# Fitting a minibinder to bis(5'-nucleosyl)-tetraphosphatase

The surface this binder covers is a patchwork of short strands and loops, with exposed aromatic rings set among lysines and histidines. It belongs to an animal bis(5'-nucleosyl)-tetraphosphatase (asymmetrical), and the binder is a 68-residue miniprotein. Every structure and outcome here is a model's prediction, plausible but never measured.

Target sequence: MATSRAAGFIIYRRLKSVEYLLLQASYGSFHWTPPKGHVDPGEDDMTTAFRETFEESGLHKDLINVHSDMEFHLNYKAYGKSKTVVYWLAELTAKNAEIKLSDEHQAFKWVEYPEALNLSGFDDLKRLFTKCNEYLNSL

Starting binder: QVIKITIVVDGEILTITIIYDEDTKSTLIIITDDKGNIKSVIYFTENGNPLPDLDKEDIKELLEDNQQ

Backbone model:
Amino acid sequence: MATSRAAGFIIYRRLKSVEYLLLQASYGSFHWTPPKGHVDPGEDDMTTAFRETFEESGLHKDLINVHSDMEFHLNYKAYGKSKTVVYWLAELTAKNAEIKLSDEHQAFKWVEYPEALNLSGFDDLKRLFTKCNEYLNSL
Amino acid sequence: QVIKITIVVDGEILTITIIYDEDTKSTLIIITDDKGNIKSVIYFTENGNPLPDLDKEDIKELLEDNQQ
């Protein structure tokens, strides 16, 4: 069974409330996900997550504080393929950082938890946002 | 299950690749030009089932896997 691997971050910032970063694909169903991308040969997941976050959103690793204990694995089976996505929860510490999209995305949004659930197209991603929101509210 | 259809629209040759997935109860329709560029990707689901989270690289891999 062919398996692919991607890694990314659940990026949040704290303004009046916690807001999550979602990027809208410029193709297909124009779905919304956190920044993520395929793990290159020889690259570890965390390095991939930082690289893809920068490529897709312009957010450099120096602006991102990773909650290393908040690591999540999502597994998909679709169209005869298995895919694993590893996410970490991470804070954008520079609240005013500019988002710079690549050609693969056409829009971004900073959204509170209820809208993050509404925009997320997969139940697994919805559950991930629920876990992150519960964690952040417990701090 | 894969269905491929070739059509001509305004002199342009397009290939429509239709892939049904039983696991997600969804249909993926990929439209490519004669150079293999992806022109459109359309998803349909049964009964409001969630769409799969596929990126561009996933779509390219599906096209390659279904050219055999």

At the outset, the binder's strands gather around target Y79, while a loop and a helix bring aspartates to target K36, K81 and K83. Each candidate applies a few edits to the best design so far, the incumbent, and is compared with it. Edited residues always belong to the binder.

## 1. L51P + D65E

L51, in the loop before the helix, grazes target S29, G121 and F122. D65, on the helix, forms a salt bridge with target K81.

The prediction is essentially unchanged, and the starting design stays. P51 settles against target S29, but the longer E65 loses the salt bridge, and binder S26 and L28 give up backbone hydrogen bonds to target Y79. These shifts may cancel out.

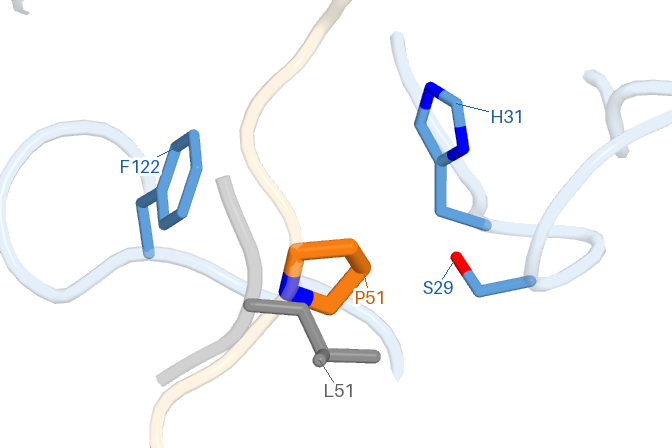
L51P near target S29, H31 and F122, with the old side chain gray, the new one orange and target residues blue. Dashes in these pictures mark polar contacts in a single prediction; only those that persist from model to model count as bonds in the text.

## 2. Y43Q + E57Q + E61D

Y43, on strand 4, lies against target G28 and S29. On the helix, E57 rests on target H38 and E61 skims target K81.

A predicted gain makes this the incumbent. Q43 hydrogen-bonds to target Y79, while Q57 and D61 keep their predecessors' contacts. Binder D58 picks up a hydrogen bond to target S4, and binder S26 trades its hydrogen bonds to Y79 for packing. Glutamine's flexible amide may suit the space beside Y79 better than a ring, though the three edits share the credit.

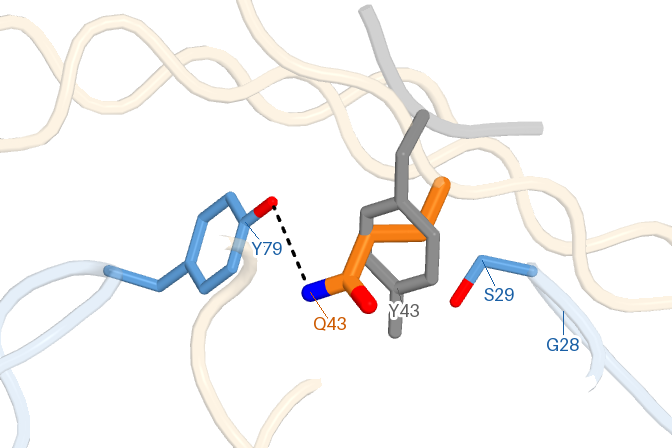
Y43Q with target G28, S29 and Y79.

## 3. D58L + D61Y + D65Y

All three aspartates are on the helix. D58 pairs with target K83 and hydrogen-bonds to target S4, D61 brushes target K81, and D65 forms a salt bridge with that lysine.

The predicted loss is large, and the edits are dropped. The model cannot place this binder reliably. Stripping negative charge from a helix that faces lysines is the likely cause, perhaps compounded by the added bulk.

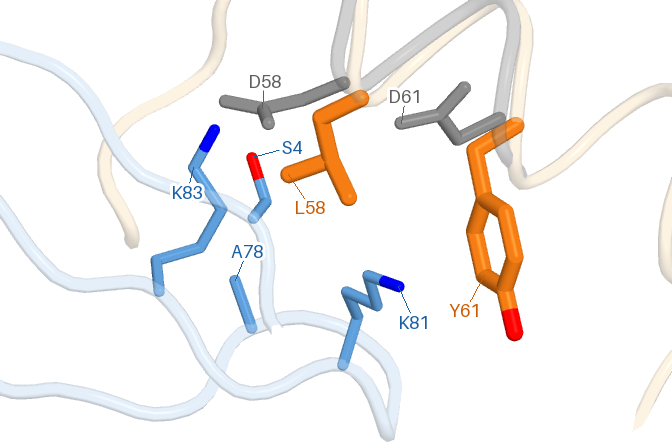
D58L and D61Y near target S4, K81 and K83.

## 4. I42L + D55G

I42, on strand 4, makes glancing contact with target G28. D55, in the loop, forms a salt bridge with target K83.

Neither a gain nor a loss is predicted, so the incumbent stands. L42 remains peripheral, and G55 only skims target Y27 and K83. The lost salt bridge seems dispensable, possibly because binder D58 also serves that lysine.

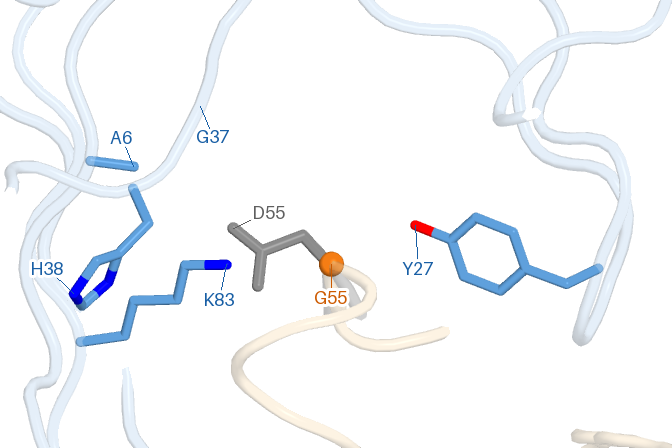
D55G near target Y27, H38 and K83.

## 5. D21L + Q43S + P52Q

These residues converge on target Y79. D21, on strand 2, hydrogen-bonds to its backbone, Q43 also hydrogen-bonds to it, and loop residue P52 lies against both it and target A78.

The result is a predicted loss, and nothing is kept. No dependable pose emerges, but the chemistry suggests reasons: leucine's side chain cannot hydrogen-bond, serine has less reach than glutamine, and replacing proline loosens the loop.

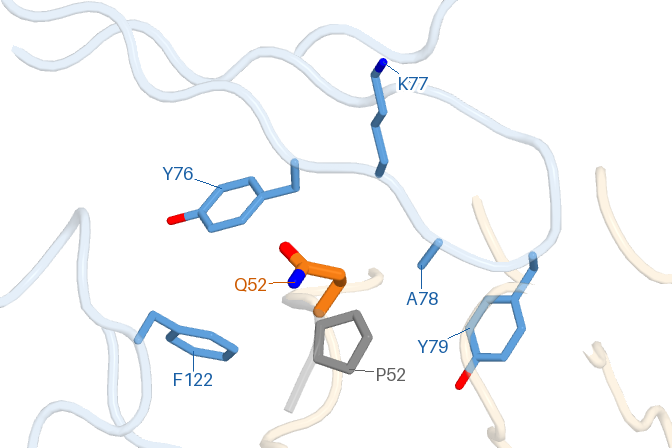
P52Q beside target Y76, A78 and Y79.

## 6. L28F + P50K

L28, on strand 3, presses against target Y79. P50, in the loop, lightly touches target G121.

This pair brings a predicted loss and is set aside. With the binder's placement uncertain, the cause is too. Phenylalanine may crowd Y79, or lysine may cost the loop useful rigidity.

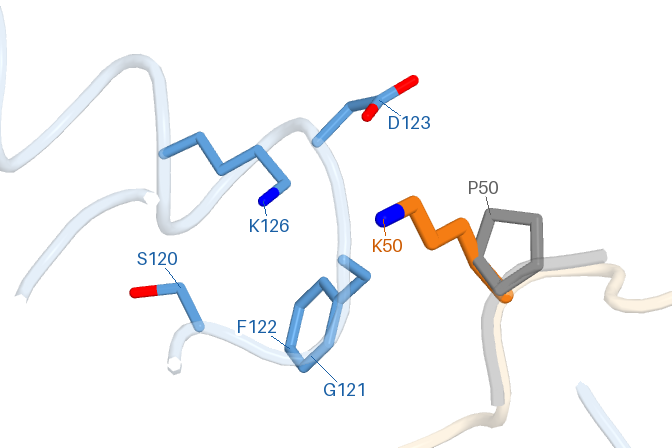
P50K near target G121, F122 and D123.

## 7. S26T + L51P

S26, on strand 3, sits against target Y79, and L51 now rests on target S29.

The model predicts a large loss, leaving the incumbent in place. It finds no convincing docking arrangement. Since L51P was part of a neutral pair in candidate 1, suspicion leans toward threonine's extra methyl group beside Y79, although the surrounding sequence has since changed.

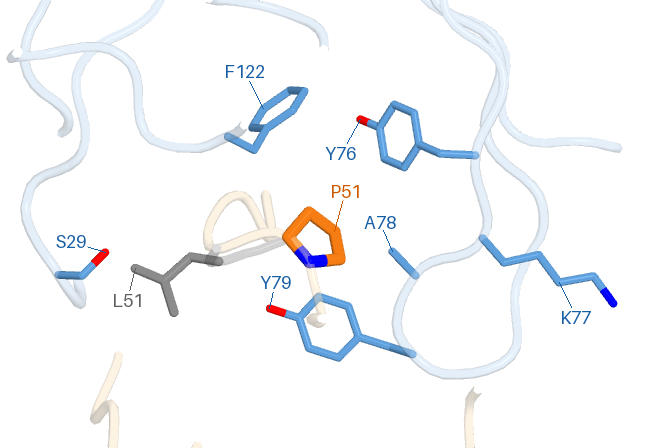
L51P with target S29, Y76, Y79 and F122.

## 8. D21T + D55V + K56L

D21 contacts target A78 and the backbone of target Y79. D55 pairs with target K83, and K56, at the start of the helix, lies along target Y27 and E104.

A large predicted loss rules this candidate out, and its pose is unreliable. Giving up D55's charge was tolerated in candidate 4, so likelier explanations are the loss of D21's carboxylate or a poor fit for the branched valine and leucine.

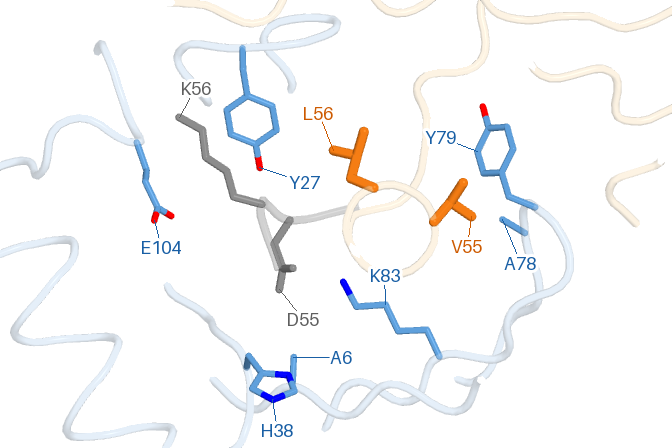
D55V and K56L, laid onto the earlier design's pose, near target Y27, H38, K83 and E104.

## 9. L51P + K56M

L51 rests on target S29, and K56 runs alongside target Y27 and E104.

Together the edits yield a predicted gain and become part of the incumbent. P51 keeps the S29 contact, and neighboring binder P50 closes in on target G121. M56 keeps Y27 but leaves E104, and binder Q43 loses its hydrogen bond to target Y79.

Methionine offers the tyrosine ring a flexible, uncharged chain, while a run of prolines may hold the loop in shape. Both are plausible, but L51P's mixed history shows that it guarantees nothing alone.

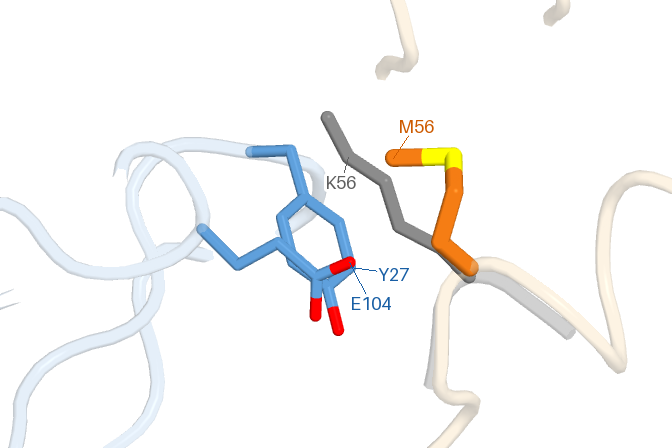
K56M with target Y27 and E104.

## 10. V41R + Q43R + D61N

On strand 4, V41 touches target Y27 and shares a backbone hydrogen bond with target G28, which Q43 also lies against. D61 has no lasting contact with the target.

The outcome is a large predicted loss, so the incumbent holds. The model does not settle on a binding mode. Long arginines may fit badly where the backbones approach closely, and all three edits make the binder more positive against a lysine-rich site.

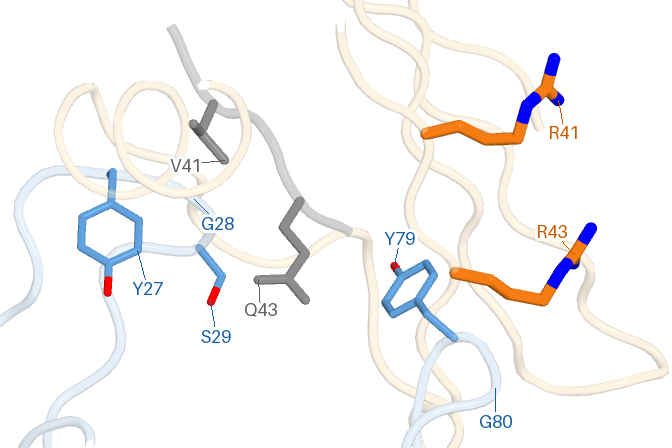
V41R and Q43R, laid onto the earlier design's pose, near target Y27, G28, S29 and Y79.

## 11. I19E + T27P

I19, on strand 2, leans on target Y79, while T27, on strand 3, just reaches it.

The prediction holds level, and neither edit is adopted. E19 still lies against Y79, presumably through its carbon stem, and P27 stays marginal. Binder Q43 regains its hydrogen bond to Y79 as binder L28 loses a backbone one, which may be an even trade.

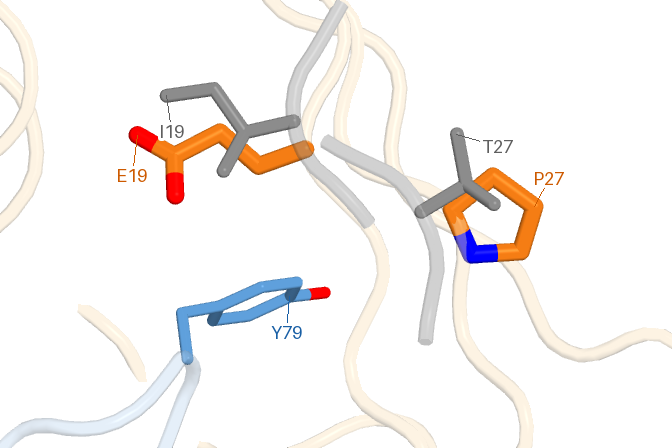
I19E and T27P beside target Y79.

## 12. I19L + L28Y + D55I

I19 and L28 both flank target Y79, with L28 adding a backbone hydrogen bond. D55 pairs with target K83.

This candidate is discarded after a predicted loss. Neither L19 nor Y28 stays in touch with the target, and I55 lies against target G37 and H38 instead of K83. Binder D23 picks up contacts along target K77 to Y79, suggesting a shifted pose. The cradle around Y79 has probably been disturbed, and both aromatics tried at position 28 have now accompanied losses.

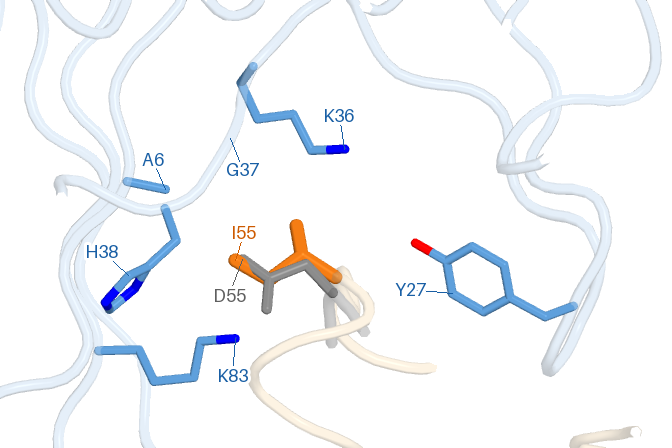
D55I near target G37, H38 and K83.

## 13. I42Q + D65S

I42 grazes target G28, and D65 holds its salt bridge to target K81.

No real change is predicted, and the incumbent remains. Q42 is as peripheral as isoleucine, while S65 hydrogen-bonds to K81. Binder Q43 adds a backbone hydrogen bond to target G28. As in candidate 1, the salt bridge at position 65 looks optional.

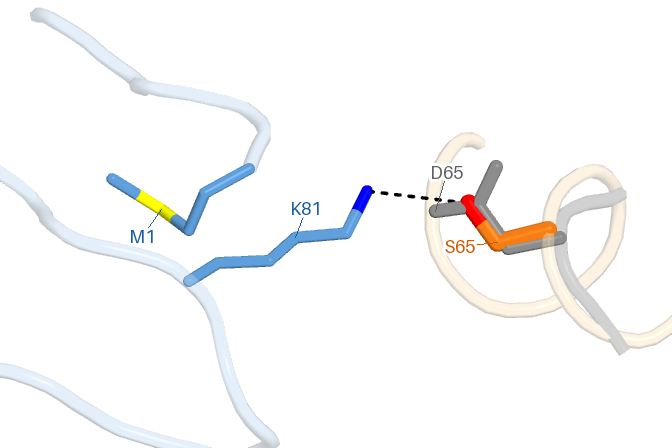
D65S with target M1 and K81.

## 14. K4I + T45S + N49K

K4 is on strand 1, T45 on strand 4 and N49 in the loop. None maintains contact with the target.

The trio earns a predicted gain and is carried forward. The new residues also stay clear of the target. Elsewhere, binder Q43 recovers its hydrogen bond to target Y79 and binder P51 meets target H31, while hydrogen bonds from binder L28 to Y79 and binder D53 to H31 disappear. These contacts do not explain the gain, though isoleucine's preference for strands might steady the fold.

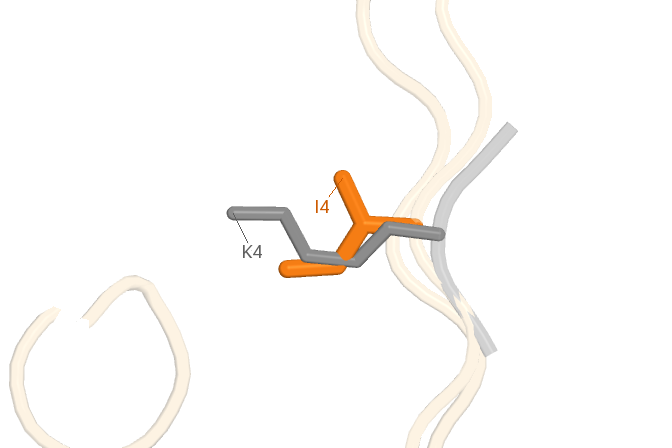
K4I, with no target residue close enough to be drawn.

## 15. Y20W + D58S

Y20, on strand 2, only brushes target Y79. D58 hydrogen-bonds to target S4 and forms a salt bridge with target K83.

Here the predicted loss is large, and both edits are abandoned. The pose becomes uncertain. Serine lacks aspartate's charge, and the echo of candidate 3 suggests that D58 is an anchor, although tryptophan's bulk could also contribute.

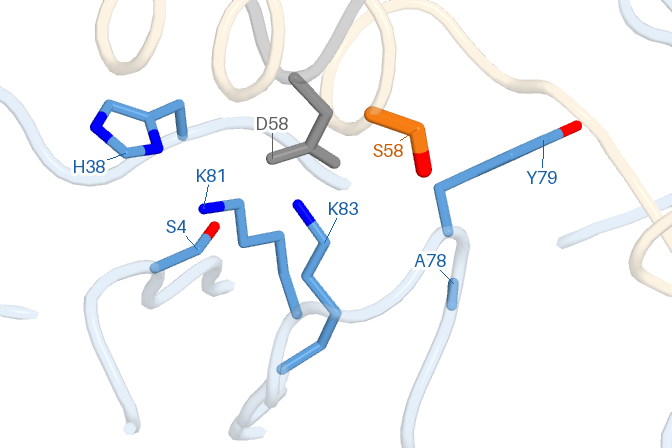
D58S near target S4, K81 and K83.

## 16. I31T + D34E

I31, on strand 3, and D34, in the following loop, both sit away from the interface.

A predicted gain installs this candidate as the incumbent. Neither new residue engages the target, but binder D53 regains its hydrogen bond to target H31. The effect is presumably indirect, and the contacts do not reveal how it arises.

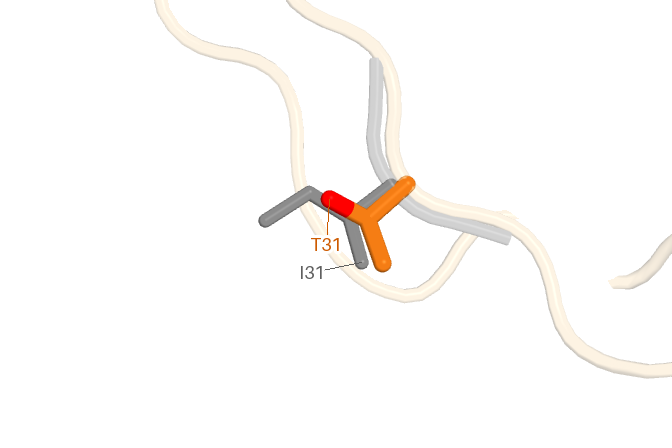
I31T, with no target residue near enough to be shown.

## What this target wants

Candidate 16 is the best design overall, a large predicted gain over the start with a confidently modelled interface. It carries K4I + I31T + D34E + Y43Q + T45S + N49K + L51P + K56M + E57Q + E61D.

Final binder: QVIIITIVVDGEILTITIIYDEDTKSTLIITTDEKGNIKSVIQFSENGKPPPDLDMQDIKDLLEDNQQ

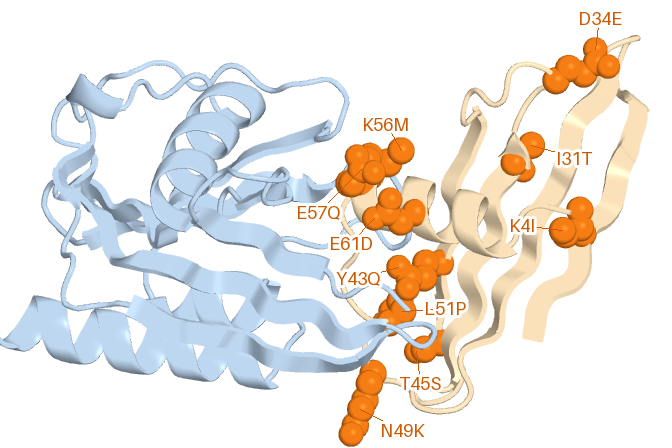
The final complex, with the target pale blue, the binder pale orange and side chains that differ from the start as orange spheres.

Edits always came in groups, so advice on any single position is an inference. Above all, the predictions favor a close fit around target Y79: aliphatic side chains at binder L28, L54 and L62, isoleucine or glutamate at position 19, and hydrogen-bonding groups at D21 and Q43.

They also favor acids facing the target's lysines, especially binder D58 at target K83 and S4. Binder D53, never edited, pairs with target K36 and hydrogen-bonds to target H31. Charge appears more negotiable at binder positions 55 and 65, where glycine and serine respectively are tolerated.

For target Y27, the favored partners are nonpolar binder V41 and M56, with V41's backbone bonded to target G28. Binder prolines 50 to 52 supply compact, rigid contacts with target F122, H31 and Y76, and binder Q57 covers target H38.

The predictions argue against replacing binder D21 or D58, putting aromatics at position 28, or placing arginines at 41 and 43. Threonine at 26 and branched hydrophobic residues at 55 also warrant caution. Positions away from the interface deserve attention too, since edits there bring predicted gains without touching the target.